# Reading a nanobody's interface with a UPF0179 protein

The starting design is a nanobody modelled against UPF0179 protein AYL31_009120, possibly just one domain of it, from an unclassified Candidatus Bathyarchaeota archaeon. All structures and binding outcomes here are computed estimates, and none has been measured.

Target: MGGENLGRERRHIITLIGPGQAKLGMRFLHKGGTPKCEDCQYRRVCIENLEPGRIYKIVGVREKTLFCDAYGMEMVVVEVSESEVEAAIPSGSAIEGAIISFKTPECMEDDCENYRLCFPEGLKNGDRSQILEVDGSLRCRLGIPLRRVRLLRVRS

Starting nanobody: EVQLVESGGGLVQAGGSLRLSCAASGFIFNIFEETWYRQAPGKEREWVAAILLGRVIHYADSVKGRFTISRDNSKNTVYLQMNSLKPEDTAVYYCNVEIILKDGYYDEYWGQGTQVTVSS

Numbering runs sequentially along each chain, with no antibody scheme. The binder's CDR3 lies along the target's R8 to I14 stretch. In CDR1, F32 rests against the target's hydrophobic I14, V45 and V77, while CDR2 reaches target Y42, K64 and L66. Binder E33, E98 and D107 form salt bridges with target K64, R62 and R8, respectively.

Each round mutates the working design, the best binder so far, and is judged against it.

## Round 1: H to F at position 58, D to S at position 107

Does this variant outperform the starting design?

Prediction: Yes, it does, and it becomes the working design.

In CDR2, F58 meets target K64, where histidine had no steady partner. In CDR3, S107 trades the salt bridge to target R8 for a hydrogen bond to its backbone. The pose also shifts, so neither mutation can claim the gain alone.

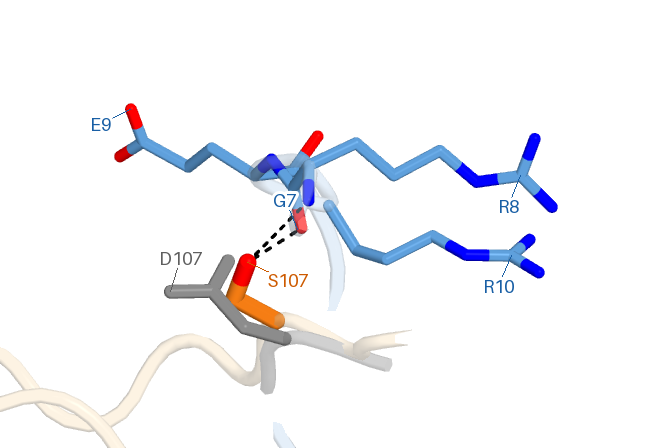
D to S at position 107 near target R8 and E9, with the old side chain gray, the new one orange and target residues blue. Throughout, dashed lines are the polar contacts of just the one model drawn; the description keeps to bonds found in a majority of the models.

## Round 2: F to L at position 32, S to T at position 107

Do these mutations make the nanobody bind better?

Prediction: No, it binds worse, and the working design stays.

L32 keeps target I14 but loses V45 and V77, suggesting that leucine covers too little of this hydrophobic patch. T107 moves its hydrogen bond from the backbone of target R8 to that of E9.

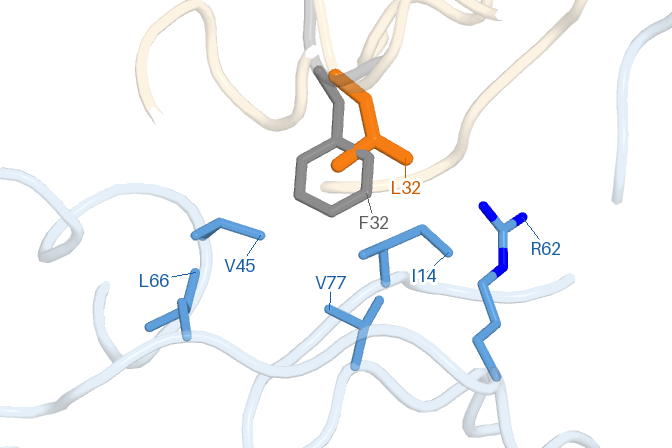
F to L at position 32, with target I14, V45 and V77.

## Round 3: L to F at position 53, Y to R at position 106

Is this pair harmful or helpful?

Prediction: Harmful, apparently, so it is dropped.

F53 adds target V45 and L66 to its Y42 contact. R106 replaces tyrosine's hydrogen bond to target E79 with a salt bridge, but brings positive charge close to target R10 and R62. Repulsion may outweigh the gains.

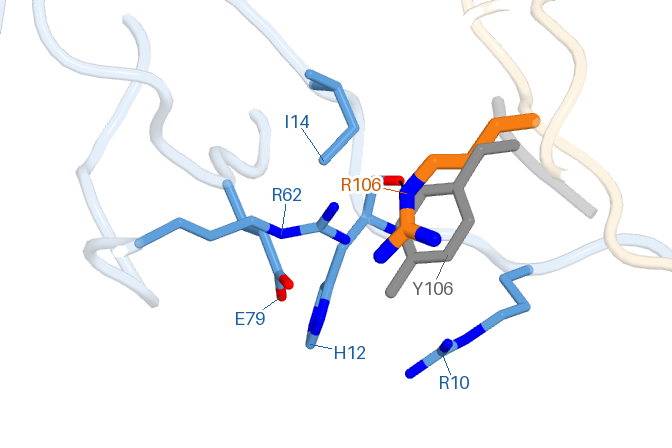
Y to R at position 106, with target R10, R62 and E79.

## Round 4: E to Q at position 98, G to H at position 104

Does this variant outperform the working design?

Prediction: Yes, it does, and both CDR3 mutations carry forward.

Q98 holds target R62 by a hydrogen bond instead of a salt bridge. Where glycine only grazed the target, H104 settles against N49. That added surface may help, though neither mutation is tested alone.

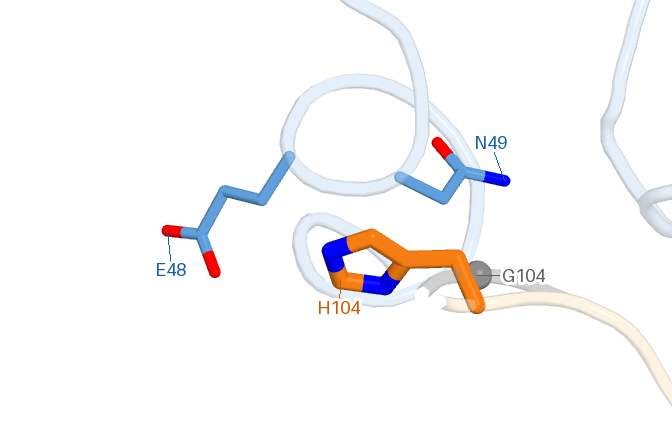
G to H at position 104, with target E48 and N49.

## Round 5: N to Q at position 30, F to M at position 32

Does binding improve with these CDR1 mutations?

Prediction: No, it is far worse, and both are discarded.

The variant has no reliable pose, so its contacts cannot be read. N30 only brushes target R44 in the working design, making the loss of the F32 ring from the hydrophobic patch the likelier cause.

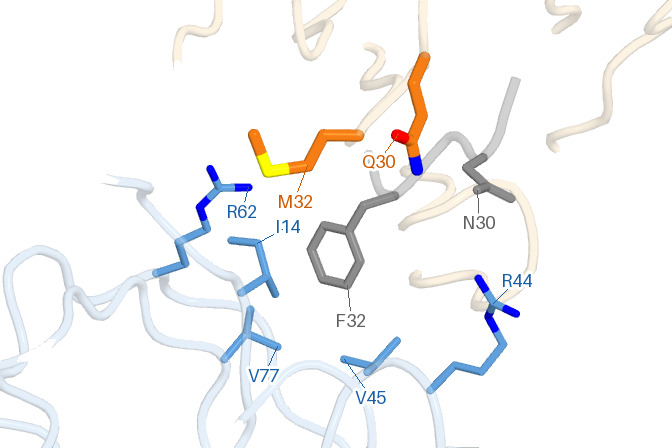
F to M at position 32 and N to Q at position 30, with target I14, R44, V45 and V77.

## Round 6: F to Y at position 32, H to Q at position 104

Do these mutations hurt or help?

Prediction: They hurt badly, and the working design stands.

Again the model cannot place the binder confidently. Tyrosine might push a polar hydroxyl into the hydrophobic patch, or glutamine might replace histidine poorly against target N49.

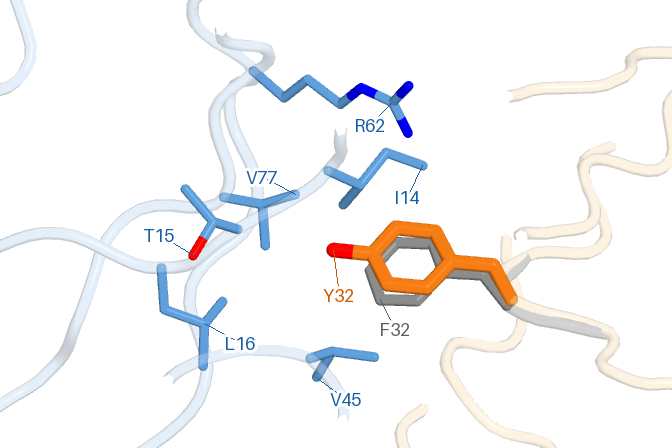
F to Y at position 32, overlaid on the earlier design's pose, with target I14, V45 and V77.

## Round 7: F to S at position 29, V to T at position 56, F to H at position 58

Does this variant outperform the working design?

Prediction: Yes, it does, and all three mutations are kept.

The restored H58 keeps target K64 and adds T65, making a backbone hydrogen bond that phenylalanine's ring cannot. T56 touches target L66 as valine did, and position 29 has no steady contact either way. Binder F32 also gains target L66. The hydrogen bond is a plausible, unproven cause.

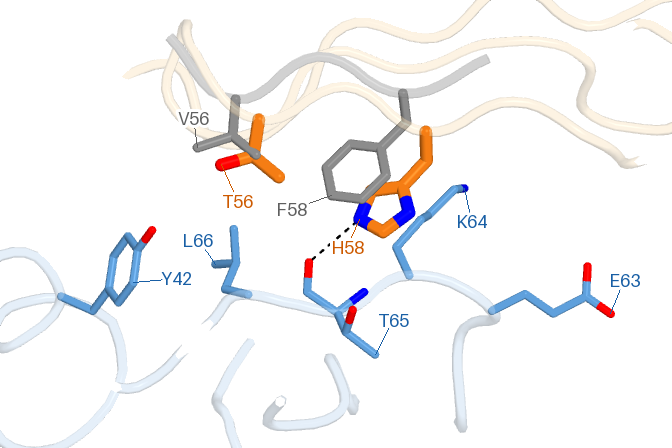
F to H at position 58 and V to T at position 56, with target K64, T65 and L66.

## Round 8: E to D at position 33, H to Q at position 104

Do these mutations strengthen binding?

Prediction: No, they weaken it greatly, and neither is kept.

No trustworthy pose emerges. E33 bridges target R62 and K64 in the working design, and the shorter aspartate may fall short. But Q104, replacing the histidine against target N49, also features in round 6 and is equally suspect.

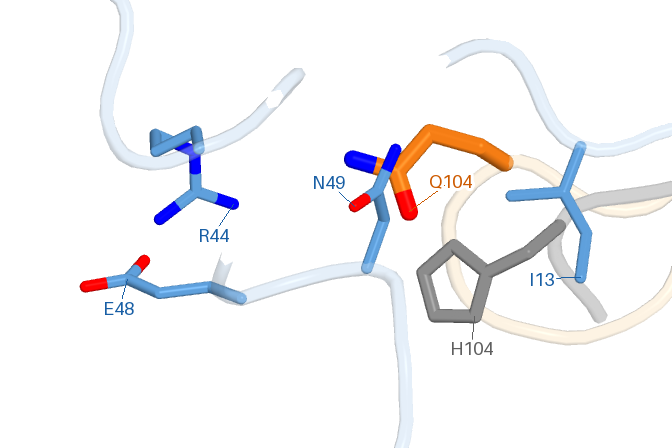
H to Q at position 104, with target R44, E48 and N49.

## Round 9: D to Y at position 103, Y to D at position 106

Is this exchange harmful or helpful?

Prediction: Very harmful, apparently, so the working design stays.

Y103 removes a negative charge near target E9 and gains contacts from N49 to P52. D106, however, keeps target I14 while losing R10 and E79. A small acid probably substitutes poorly for a ring beside hydrophobic I14 and acidic E79.

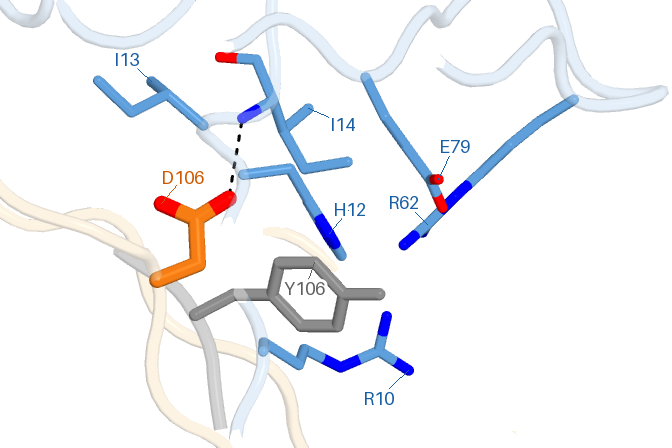
Y to D at position 106, with target R10, I14 and E79.

## Round 10: I to T at position 57, Q to E at position 98, H to G at position 104

Does this variant outperform the working design?

Prediction: No, it underperforms by far and is set aside.

E98 regains its salt bridge to target R62, while G104 loses its hold on N49. Position 57 has no steady contact either way. Undoing round 4 probably explains the decline, although T57 could affect CDR2's shape.

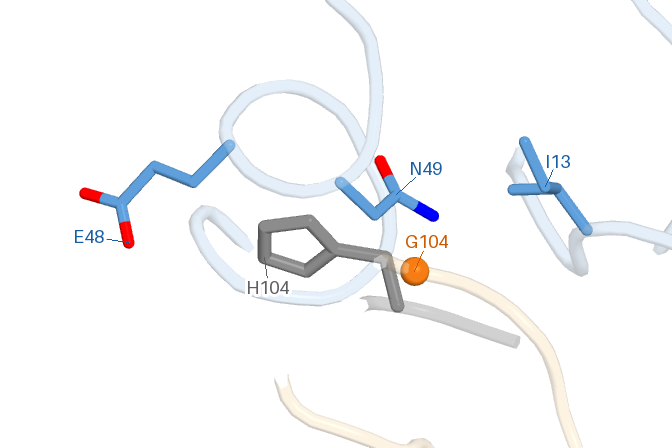
H to G at position 104, with target I13, E48 and N49.

## Round 11: Y to D at position 106, Y to Q at position 109

Does the nanobody bind better with this pair?

Prediction: No, it binds far worse, and the pair is dropped.

D106 loses tyrosine's backbone hydrogen bonds to target R10 and H12. Q109 scarcely reaches target L6, where tyrosine covered L6 and G7. Binder E108 also loses its backbone bond to target R8, suggesting that CDR3's pairing with the target loosens.

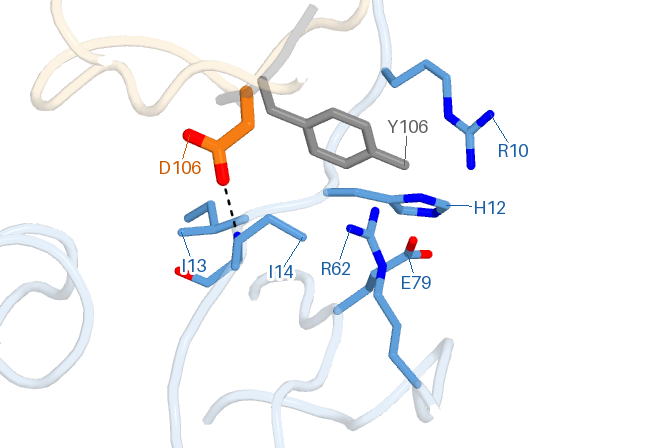
Y to D at position 106, with target R10, H12 and I14.

## Round 12: F to L at position 32, Y to A at position 105

Are these mutations harmful or helpful?

Prediction: Strongly harmful, apparently, and neither carries forward.

L32 again retains only target I14. A105 merely skims target R11, H12 and I13, which tyrosine covered. Both mutations shrink an aromatic contact, and either could be costly.

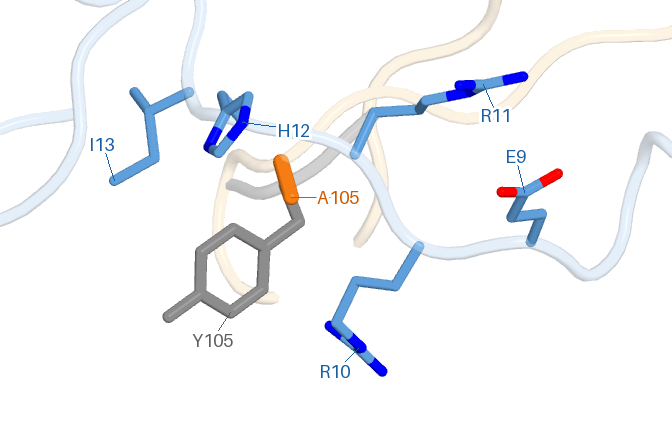
Y to A at position 105, with target R11, H12 and I13.

## Round 13: Q to G at position 98, Y to F at position 106

Does this variant outperform the working design?

Prediction: No, they perform alike, and the working design stays.

G98 gives up the hydrogen bond to target R62. F106 loses target R10 and E79 but keeps H12 and I14 and reaches R62. The ring may matter more than its hydroxyl, although a new salt bridge from binder D103 to target R11 could mask losses.

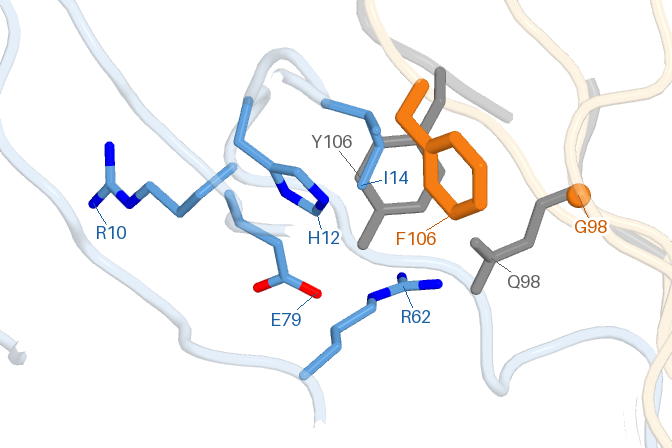
Y to F at position 106 and Q to G at position 98, with target H12, I14, R62 and E79.

## Round 14: Y to L at position 106, E to T at position 108

Do these mutations improve binding?

Prediction: No, binding declines, and both are discarded.

L106 keeps target I14 and the backbone bond to H12, but covers less than tyrosine. T108 loses glutamate's salt bridge to target R10 and its backbone bond to R8. Either loss could be responsible.

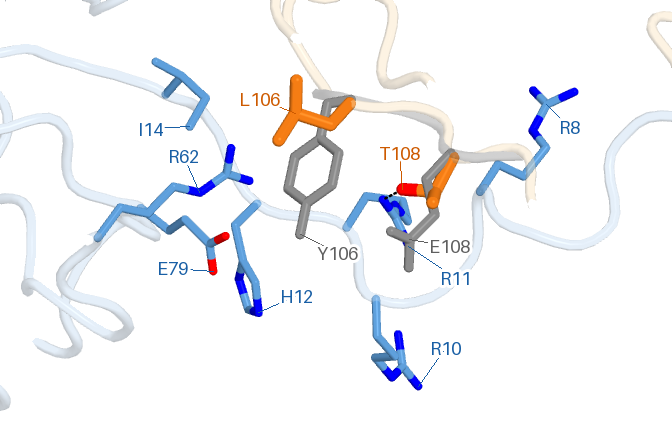
Y to L at position 106 and E to T at position 108, with target R8, R10, H12 and I14.

## Round 15: L to V at position 52, L to F at position 101

Does this pair hurt or help?

Prediction: It hurts greatly, so the working design stands.

V52 still touches target K64 and L66, and F101 still touches E9. Binder F32 loses target L66, and Y106 its backbone bond to H12, but the contacts do not clearly explain so large a decline.

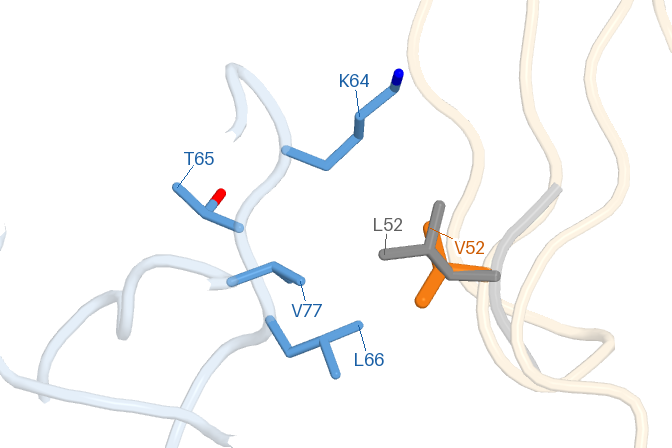
L to V at position 52, with target K64 and L66.

## What this target wants

The best design comes from round 7 and is predicted to bind far better than the start, with a confidently modelled interface. It carries S29, T56, Q98, H104 and S107, with position 58 back to histidine.

Final nanobody: EVQLVESGGGLVQAGGSLRLSCAASGFISNIFEETWYRQAPGKEREWVAAILLGRTIHYADSVKGRFTISRDNSKNTVYLQMNSLKPEDTAVYYCNVQIILKDHYYSEYWGQGTQVTVSS

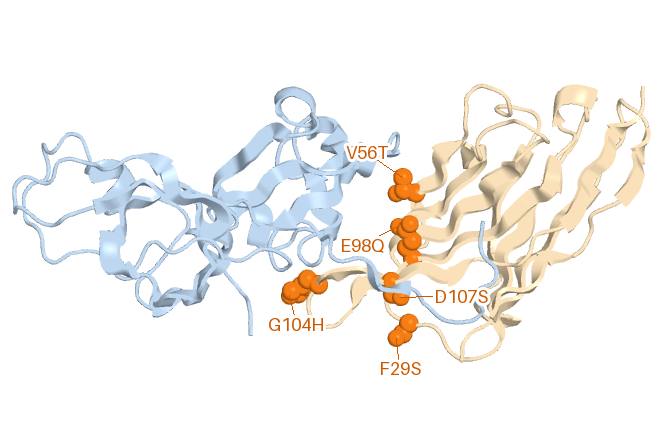
The final complex, with the target pale blue, the binder pale orange and side chains that differ from the start as orange spheres.

Because mutations always come in groups, single-position preferences remain inferences. The predictions favor phenylalanine at binder position 32 against the target's hydrophobic patch, tyrosine at 105 over target R11 to I13, and an aromatic ring at 106 beside target H12 and I14.

Around these rings, they favor binder H104 against target N49, H58 bonding to the backbone of target T65, and S107, E108 and Y109 following the target's N-terminal stretch. Binder E33 and E108 suit the nearby basic target residues, yet uncharged side chains serve at 98 and 107, so more salt bridges are not automatically better.

The predictions argue against replacing F32 or H104, putting either charge at 106, trimming the aromatic contacts, or loosening CDR3's backbone pairing with the target.